The target was the HicB-like antitoxin of toxin-antitoxin system domain-containing protein from Anaerolinea sp.

Target sequence: MDAYTVILSPDPDSGGFAAIVPAMPGALTQGDDLAEALHNAAEVMSLWLEVAAERGQAPLAESPKLIADEVASVLEDRDAAGWDHEILLRMVTPEPDVVAA

Starting nanobody (VHH) sequence: QVQLQESGGGLEQAGDSLRLSCAASGLTYRDPVLGWFRQAPGKEREFVAYINWILDTTYYTNSVKGRFTISRDNAKNTVYLQMNSLKPEDTAVYYCARVRLPFPKSGKVLASYWGQGTQVTVSS

This is the structural model for those sequences.
């Protein structure tokens, strides 16, 4: 199972994180802390792969441009919220225990 | 371009139910999350619920859990907010929007392509 980039955007008001997966459009989740956000990201990635398989689709190829474009989009959203540009990138493998996944 | 239009608002009594609709056009796989937000007079817009229409996952702010249900009808490109057990505190203009960063605990609105809104008024 390949690992994919997850962009983690911290919410300075709550201490939680949004998690966005550039290679998997629609794989968006959150957690109350970093560990929960990463766990939930692995789960949502597995769900995305299950849905994509039913539709004959695969993750987008990760390229520097794909990652850079999504980072830029996240930073624009942070600017609109009045937040700084502190974000995290992590490589995450989809949850391996998802049935048939 | 994503375009969203809300409908279904009205005047209700506490305890009643009401269903809001959000008609959507121009959605692609890059616009997976739609949400409902609300704004009471003199307050900031706050998150109510969202649905990832690609994955059929949902999330609700605590004050509406168990009372409100977000859902979608793929054939009609429409997202619904079923509001049961209405309270006067639910009085607000309700907006549908595309959600990019859903941080419901902060109350920050990280959404775009806002509709014009639909008024819901709940009297005691």
């Amino acid at each position: 199972m390949d690992a994919y980039t997850v962009i983690l955007s911290p919410d300075p008001d709550s201490g939680g994180f949004a998690a966005i997966v550039p290679a998997m459009p629609g794989a968006l989740t959150q957690g109350d802390d970093l560990a929960e956000a990463l766990h939930n990201a692995a789960e949502v990635m597995s769900l995305w792969l299950e849905v994509a398989a039913e539709r004959g689709q695969a993750p987008l190829a990760e390229s520097p441009k794909l990652i850079a474009d999504e980072v830029a989009s996240v930073l624009e959203d942070r600017d609109a919220a009045g937040w700084d540009h502190e974000i995290l990138l992590r490589m995450v493998t989809p949850e391996p225990d998802v049935v048939a996944a | 371009q994503v375009q969203l239009q809300e409908s279904g608002g009205g005047l209700e009594q506490a305890g009643d139910s009401l269903r809001l609709s959000c008609a959507a056009s121009g959605l692609t796989y890059r616009d997976p999350v739609l949400g409902w937000f609300r704004q009471a007079p003199g307050k900031e817009r706050e998150f109510v619920a969202y649905i990832n229409w690609i994955l059929d996952t949902t999330y609700y702010t605590n004050s509406v859990k168990g009372r409100f249900t977000i859902s979608r009808d793929n054939a009609k490109n429409t997202v619904y907010l079923q509001m049961n057990s209405l309270k006067p505190e639910d009085t607000a203009v309700y907006y549908c929007a595309r959600v990019r960063l859903p941080f419901p605990k902060s109350g920050k609105v990280l959404a775009s392509y806002w509709g014009q809104g639909t008024q819901v008024t709940v009297s005691s």

All structures and binding effects described here were inferred by computation, not observed in experiments.

The first design changed the binder's leucine 55 to methionine in CDR2 and serine 106 to arginine in CDR3 (numbering each chain sequentially), and the pair was predicted to be tolerated. Leu55 had rested against the target's helical Leu47, Trp48 and Val51, and the similarly hydrophobic methionine traded Val51 for Gly26. Arg106 gave up serine's hydrogen bond to target Asp11 and only grazed that loop. With no net gain, the starting nanobody remained the running best.

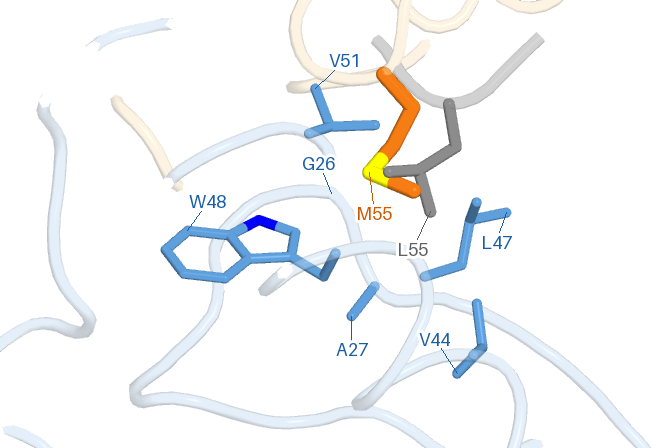
Leucine 55 to methionine, with the old side chain in gray, the new one in orange, and target residues including Leu47, Trp48 and Val51 in blue. The close-ups each come from a single predicted structure, whose polar contacts are dashed; the discussion ignores those that don't recur across predictions.

Next came leucine 55 to phenylalanine with three CDR3 substitutions: arginine 100 to lysine, proline 102 to leucine and lysine 108 to phenylalanine. This was predicted to be severely damaging. Arg100 had formed salt bridges with target Glu70 and Asp77 and a hydrogen bond to Ser73, while Pro102 had leaned on target Leu28. The altered binder could not be placed reliably, so no contacts were available to explain the loss.

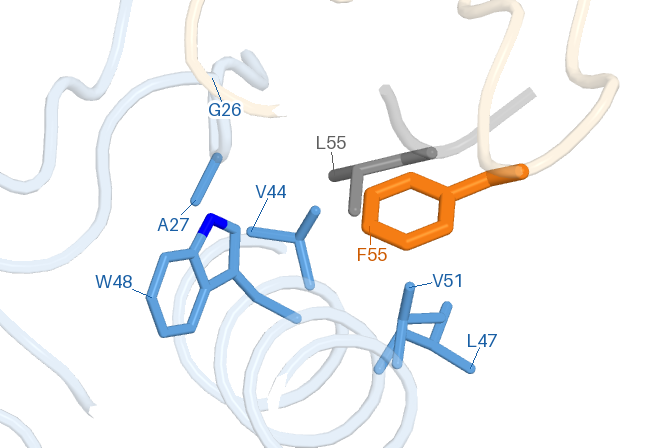
Leucine 55 to phenylalanine, shown with target Val44, Leu47, Trp48 and Val51.

Changing tyrosine 29 to leucine in CDR1, along with serine 106 to asparagine, was expected to make little difference. Both new residues did the old jobs: leucine covered target Pro25, and asparagine's amide hydrogen-bonded to target Asp11. The backbone of binder Phe103 gained a hydrogen bond to target Gln30, but the running best stood.

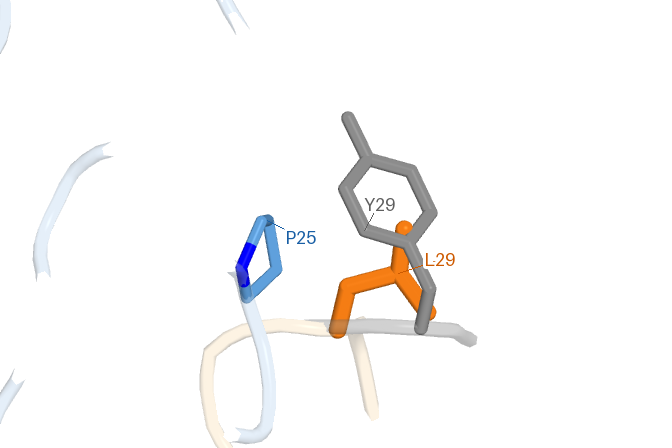
Tyrosine 29 to leucine beside target Pro25.

On its own, phenylalanine 103 to methionine in CDR3 was predicted to be tolerated, though it was not kept. The ring had touched target Ser9, Asp11, Phe17, Ala18 and Trp83, whereas methionine reached only Asp11 and Ala18. Binder Arg100 also lost its salt bridge to target Glu70. The contacts did not explain why this thinner interface fared as well.

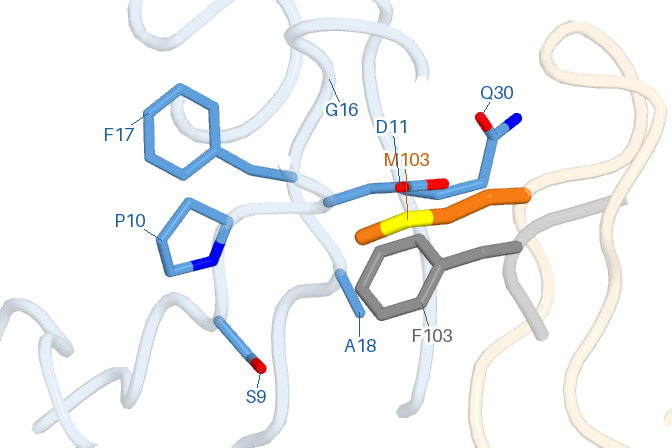
Phenylalanine 103 to methionine among target Ser9, Asp11, Phe17 and Ala18.

Another single substitution, leucine 55 to tyrosine, was expected neither to help nor to hurt. The longer side chain stayed on target Leu47 and Trp48, left Val51, and reached Ala27 and Val44, hydrogen-bonding to the latter's backbone. Meanwhile binder Ile54 lost its backbone hydrogen bond to target Arg55. Gains and losses may have cancelled, and leucine stayed.

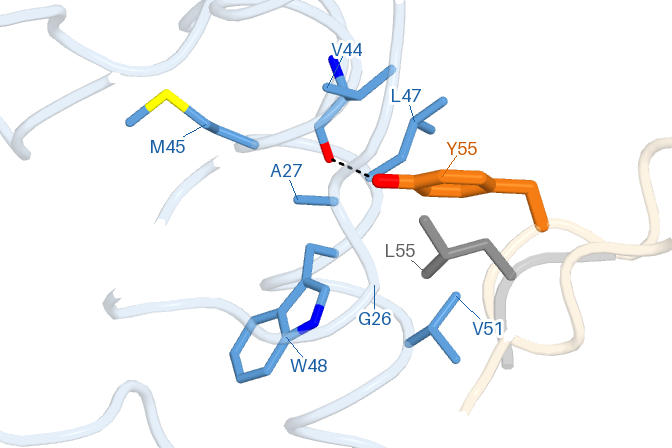
Leucine 55 to tyrosine near target Ala27, Val44, Leu47 and Trp48.

The design combining tyrosine 59 to lysine in CDR2 with arginine 100 to tyrosine was predicted to be tolerated, leaving the running best unchanged. Position 59 had no lasting contact with the target either way. Tyr100 lay against target Asp77 without arginine's salt bridges or hydrogen bond. However, binder Arg98 now paired with Asp77, which suggested that a neighboring positive charge could compensate.

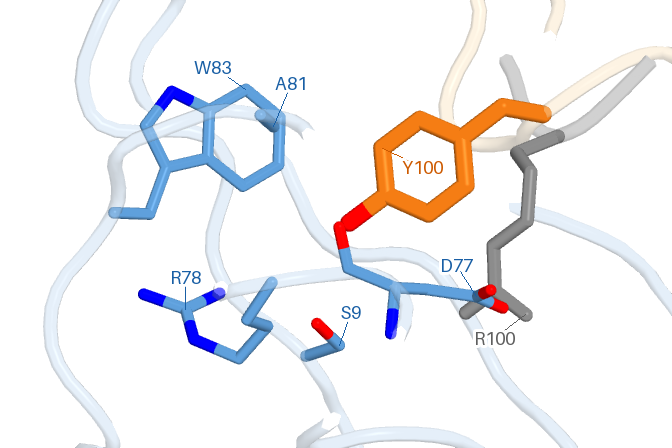
Arginine 100 to tyrosine near target Asp77, Arg78 and Trp83, with the old binder overlaid on the new pose.

Proline 32 to serine in CDR1, leucine 55 to tyrosine, arginine 100 to glycine and lysine 105 to arginine in CDR3 were together expected to hurt. Pro32 had touched target Gly26, and Lys105 had formed a salt bridge with target Asp32. No dependable binding geometry emerged to show what replaced those contacts. Since Tyr55 had been tolerated alone, the cause probably lay in the other substitutions or in the combination.

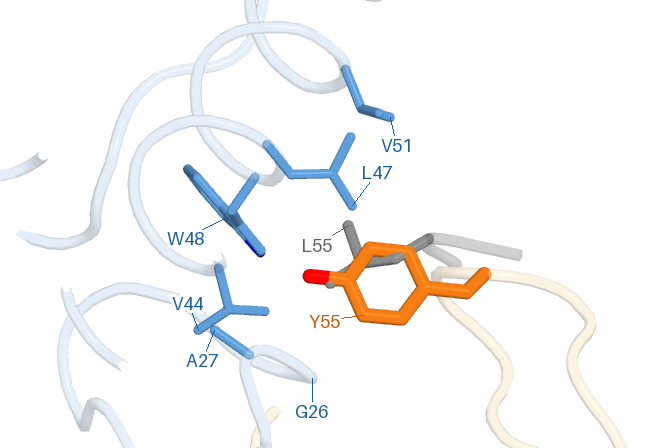
Leucine 55 to tyrosine, drawn with target Gly26, Leu47, Trp48 and Val51.

The next design carried arginine 30 to tyrosine and proline 32 to valine in CDR1, isoleucine 54 to phenylalanine in CDR2, and leucine 101 to phenylalanine in CDR3. It was predicted to be advantageous and became the running best. Where Arg30 had made no stable contact, Tyr30 lay against target Pro25, Leu66 and Glu70. Phe54 kept the backbone hydrogen bond to target Arg55 and added packing against Trp48, Val51 and Ala52. Leu101 had reached only target Ala18, but Phe101 also met Ser9, Ile20 and Val74. Val32 merely brushed target Pro25 and Gly26. The aromatic rings plausibly covered hydrophobic surface that had gone unused, although no single substitution could be credited.

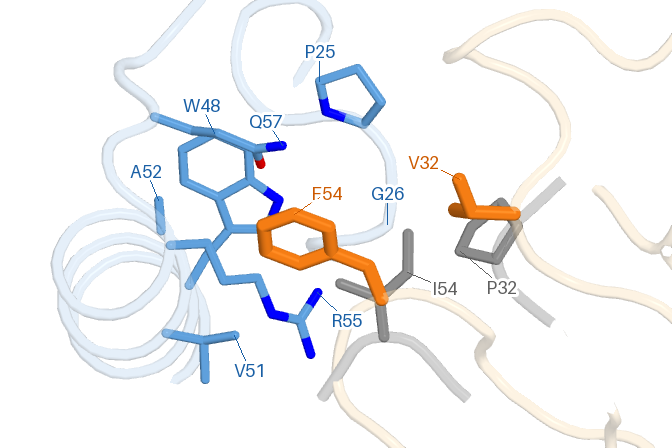
Isoleucine 54 to phenylalanine and proline 32 to valine, with target Pro25, Gly26, Trp48, Val51, Ala52 and Arg55.

On that background, tyrosine 29 to phenylalanine plus leucine 55 to valine was predicted to be damaging. Phe29 held on to target Pro25 but lost Leu60, which Tyr29 had reached in the running best. Val55 kept target Leu47 and Trp48 but lost Val51. Both substitutions shortened a side chain, so reduced hydrophobic coverage at either site could have been responsible.

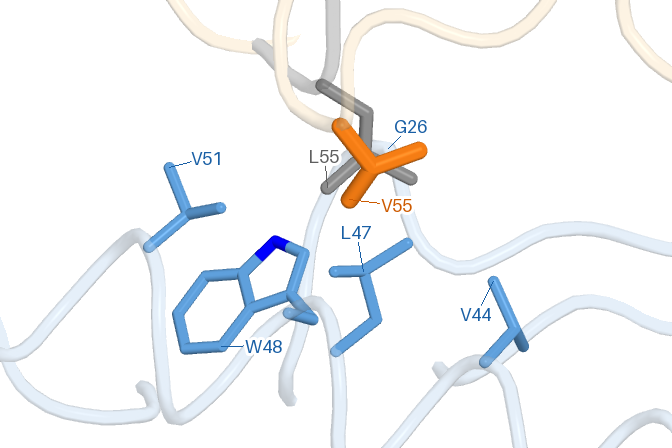
Leucine 55 to valine beside target Leu47, Trp48 and Val51.

Proline 102 to phenylalanine, made alone, was expected to help, and this design became the running best. The contacts offered no explanation: proline had sat against target Leu28, while phenylalanine only skimmed Ala18 and Gln30. Removing proline's backbone constraint might have let CDR3 settle more comfortably, but that was conjecture.

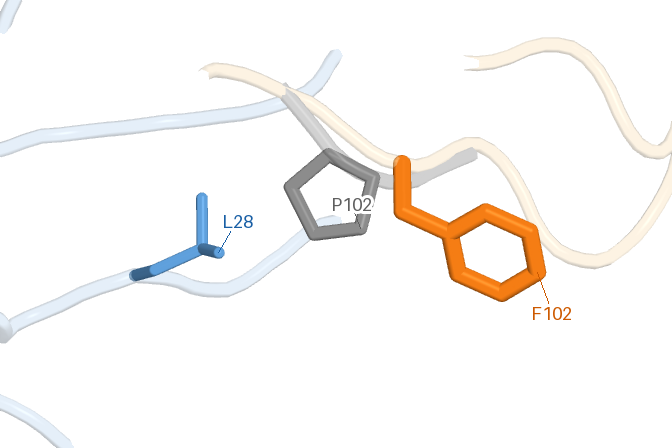
Proline 102 to phenylalanine, shown with target Leu28.

Changing the adjacent phenylalanine 101 to tryptophan was predicted to be damaging. Tryptophan retained target Ser9, Ala18, Ile20 and Val74, and added Ala19 and a hydrogen bond to Asp77. Elsewhere, binder Tyr30 slipped off target Leu66, and binder Arg100 lost its packing against target Ser73. The larger ring may have nudged its neighbors out of place, so that richer local contact did not improve the whole.

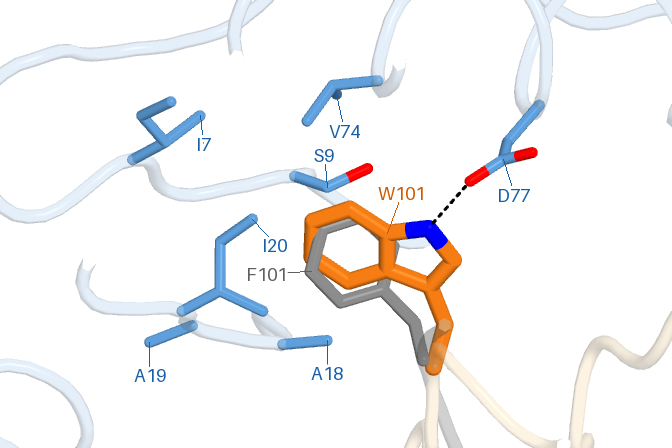
Phenylalanine 101 to tryptophan among target Ser9, Ala18, Ile20, Val74 and Asp77.

A design with tyrosine 30 to aspartate, phenylalanine 54 to serine, arginine 100 to proline and serine 106 to arginine was expected to hurt badly. Asp30 put a negative charge beside target Glu70. Ser54 turned to target Pro25 and Gly26, abandoning the helix that the ring had covered. Pro100 could not form arginine's salt bridges, and Arg106 lost the hydrogen bond to target Asp11. Charge repulsion and the lost interactions probably added up.

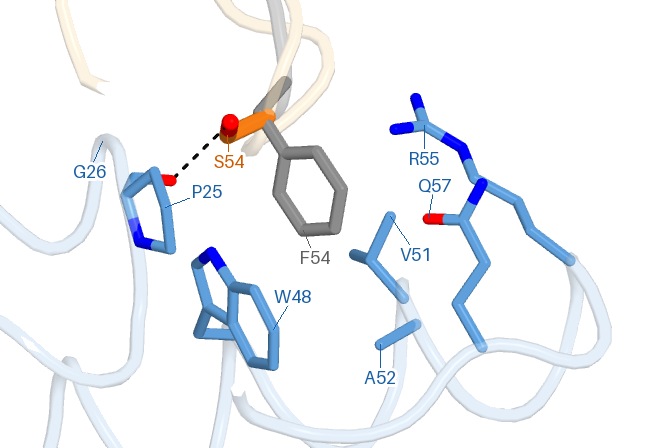
Phenylalanine 54 to serine, with target Pro25, Gly26, Trp48, Val51 and Ala52.

Tyrosine 30 to aspartate was then combined with phenylalanine 103 to leucine, proline 104 to isoleucine and lysine 105 to tyrosine, a set predicted to be damaging. Asp30 kept only a glancing contact with target Pro25, and Leu103 retained just target Ala18 from the ring's broad footprint. Ile104 stayed on target Gln30, and Tyr105 joined it there and hydrogen-bonded to target Asp32. Those additions apparently did not offset the losses.

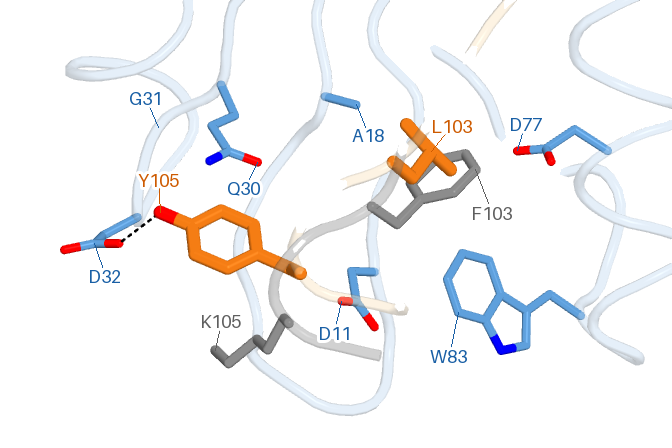
Phenylalanine 103 to leucine and lysine 105 to tyrosine near target Ala18, Gln30 and Asp32, with the old binder overlaid on the new pose.

Leucine 55 to isoleucine together with phenylalanine 103 to isoleucine was predicted to be highly damaging. Ile55 lost target Leu47, Ile103 kept only target Asp11 and Ala18, and the salt bridge from binder Arg98 to target Asp77 disappeared. Methionine had been tolerated at 103 with the same reduced contacts on an earlier background, so footprint alone was an incomplete explanation. Isoleucine's branching next to the backbone may have fitted poorly at either position.

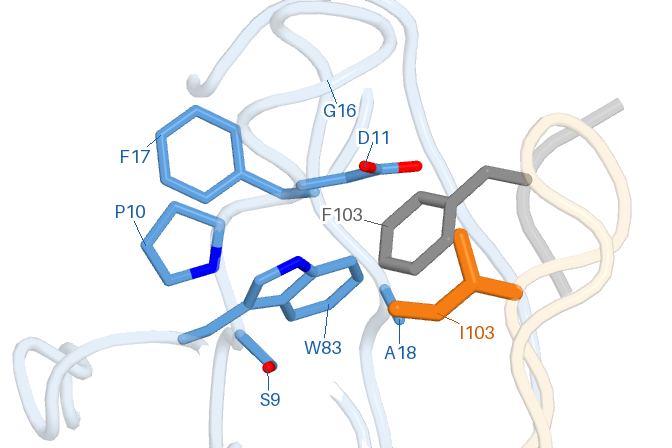
Phenylalanine 103 to isoleucine among target Ser9, Asp11, Phe17, Ala18 and Trp83.

Pairing arginine 100 to asparagine with serine 112 to aspartate in CDR3 was expected to hurt. Asn100 still touched target Asp77 but lost both salt bridges and the hydrogen bond to Ser73. Ser112 had been at the fringe of Asp77, and Asp112 made no persistent contact. Unlike in the Tyr100 design, binder Arg98 provided no backup, losing its own bridge to Asp77. A more negative loop probably suited this acidic helix less well.

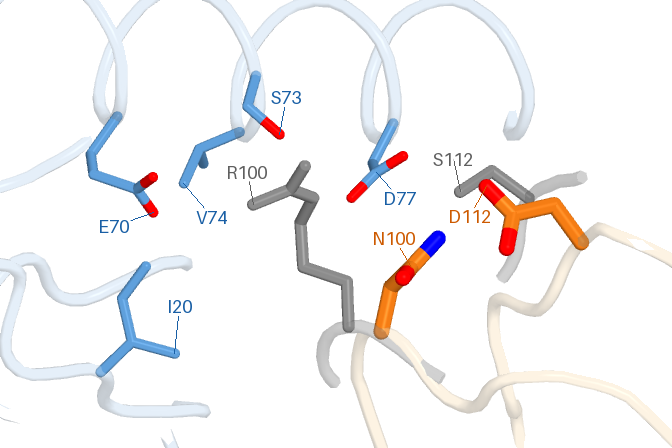
Arginine 100 to asparagine and serine 112 to aspartate, with target Glu70, Ser73, Val74 and Asp77.

Tyrosine 29 to lysine with phenylalanine 103 to tyrosine was predicted to be advantageous, and both passed into the running best. Lys29 preserved the contacts with target Pro25 and Leu60, presumably through its long hydrocarbon stem. Tyr103 kept the entire phenylalanine footprint and added hydrogen bonds to the side chain and backbone of target Ser9. Binder Phe101 also gained target Leu28. The new hydroxyl was an attractive explanation, but neither substitution was tested alone.

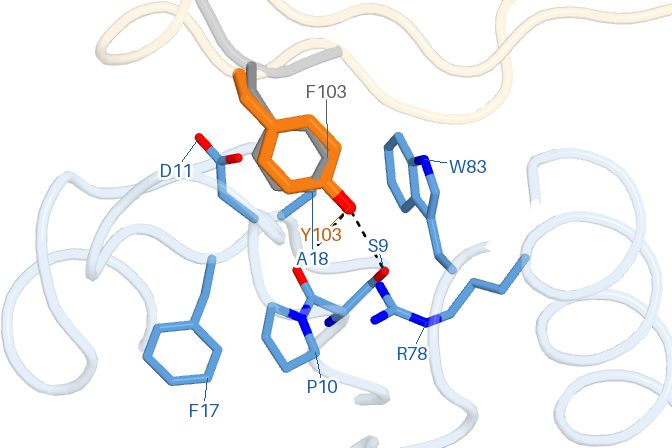
Phenylalanine 103 to tyrosine among target Ser9, Pro10, Asp11, Phe17, Ala18 and Trp83.

By itself, phenylalanine 101 to serine was expected to hurt. The ring had spanned target Ser9, Ala18, Ile20, Leu28 and Val74, whereas serine scarcely reached Ala18 and Ile20. Binder Arg98 also lost its salt bridge to target Asp77. Taken with the tryptophan result, this suggested a hydrophobic site that needed filling but had limited room.

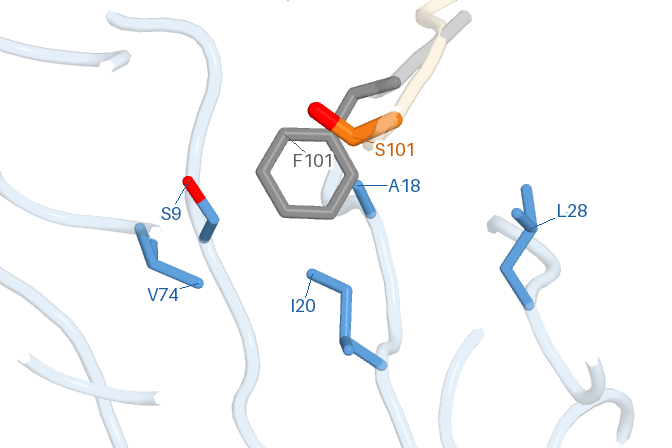
Phenylalanine 101 to serine, with target Ser9, Ala18, Ile20, Leu28 and Val74.

Serine 106 to lysine was predicted to be tolerated and was not carried forward. Lysine lost the hydrogen bond to target Asp11 and found no regular partner, while binder Lys108 came into contact with Asp11. As in the first design, that hydrogen bond appeared dispensable.

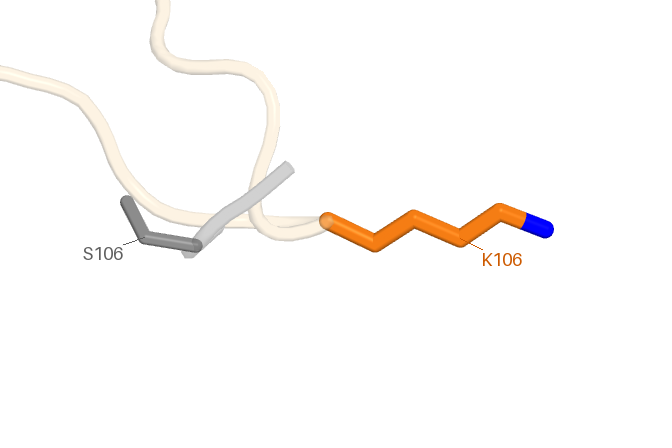
Serine 106 to lysine, with the old binder overlaid on the new pose and no target residue near enough to draw.

The best design overall therefore carried Lys29, Tyr30, Val32, Phe54, Phe101, Phe102 and Tyr103. It was predicted to be far better than the starting nanobody, and its interface was modelled with confidence.

Final sequence: QVQLQESGGGLEQAGDSLRLSCAASGLTKYDVVLGWFRQAPGKEREFVAYINWFLDTTYYTNSVKGRFTISRDNAKNTVYLQMNSLKPEDTAVYYCARVRFFYPKSGKVLASYWGQGTQVTVSS

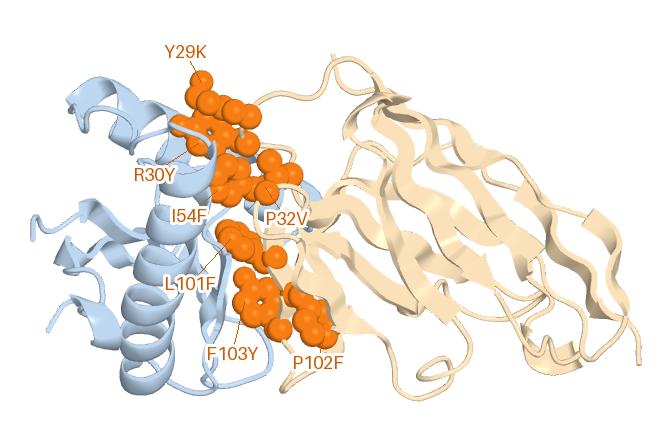
The whole final complex, with the target in pale blue, the binder in pale orange, and side chains that differ from the start as orange spheres.

For this target, the predictions favored well-sized aromatic side chains in CDR3. Position 101 did best with phenylalanine against target Ala18, Ile20, Leu28 and Val74. Position 103 did best with tyrosine, which combined broad packing with hydrogen bonds to target Ser9. Between them, phenylalanine was preferred to proline at 102 despite making little contact.

Around that core, the favored designs covered the target's Leu47, Trp48 and Val51 with Phe54 and Leu55, and its Pro25 with Tyr30, although those two rings arrived as part of a group. They also faced target Glu70 and Asp77 with positive charge from Arg100, supported at Asp77 by Arg98. Binder positions 29 and 106 were more permissive, and 55 accepted methionine or tyrosine.

The predictions argued most directly against serine or tryptophan at 101. From combined substitutions, and so less certainly, they also disfavored aspartate at 30, a small polar residue at 54, valine or isoleucine at 55, leucine or isoleucine at 103, and stripping positive charge from the part of CDR3 that faced the acidic helix.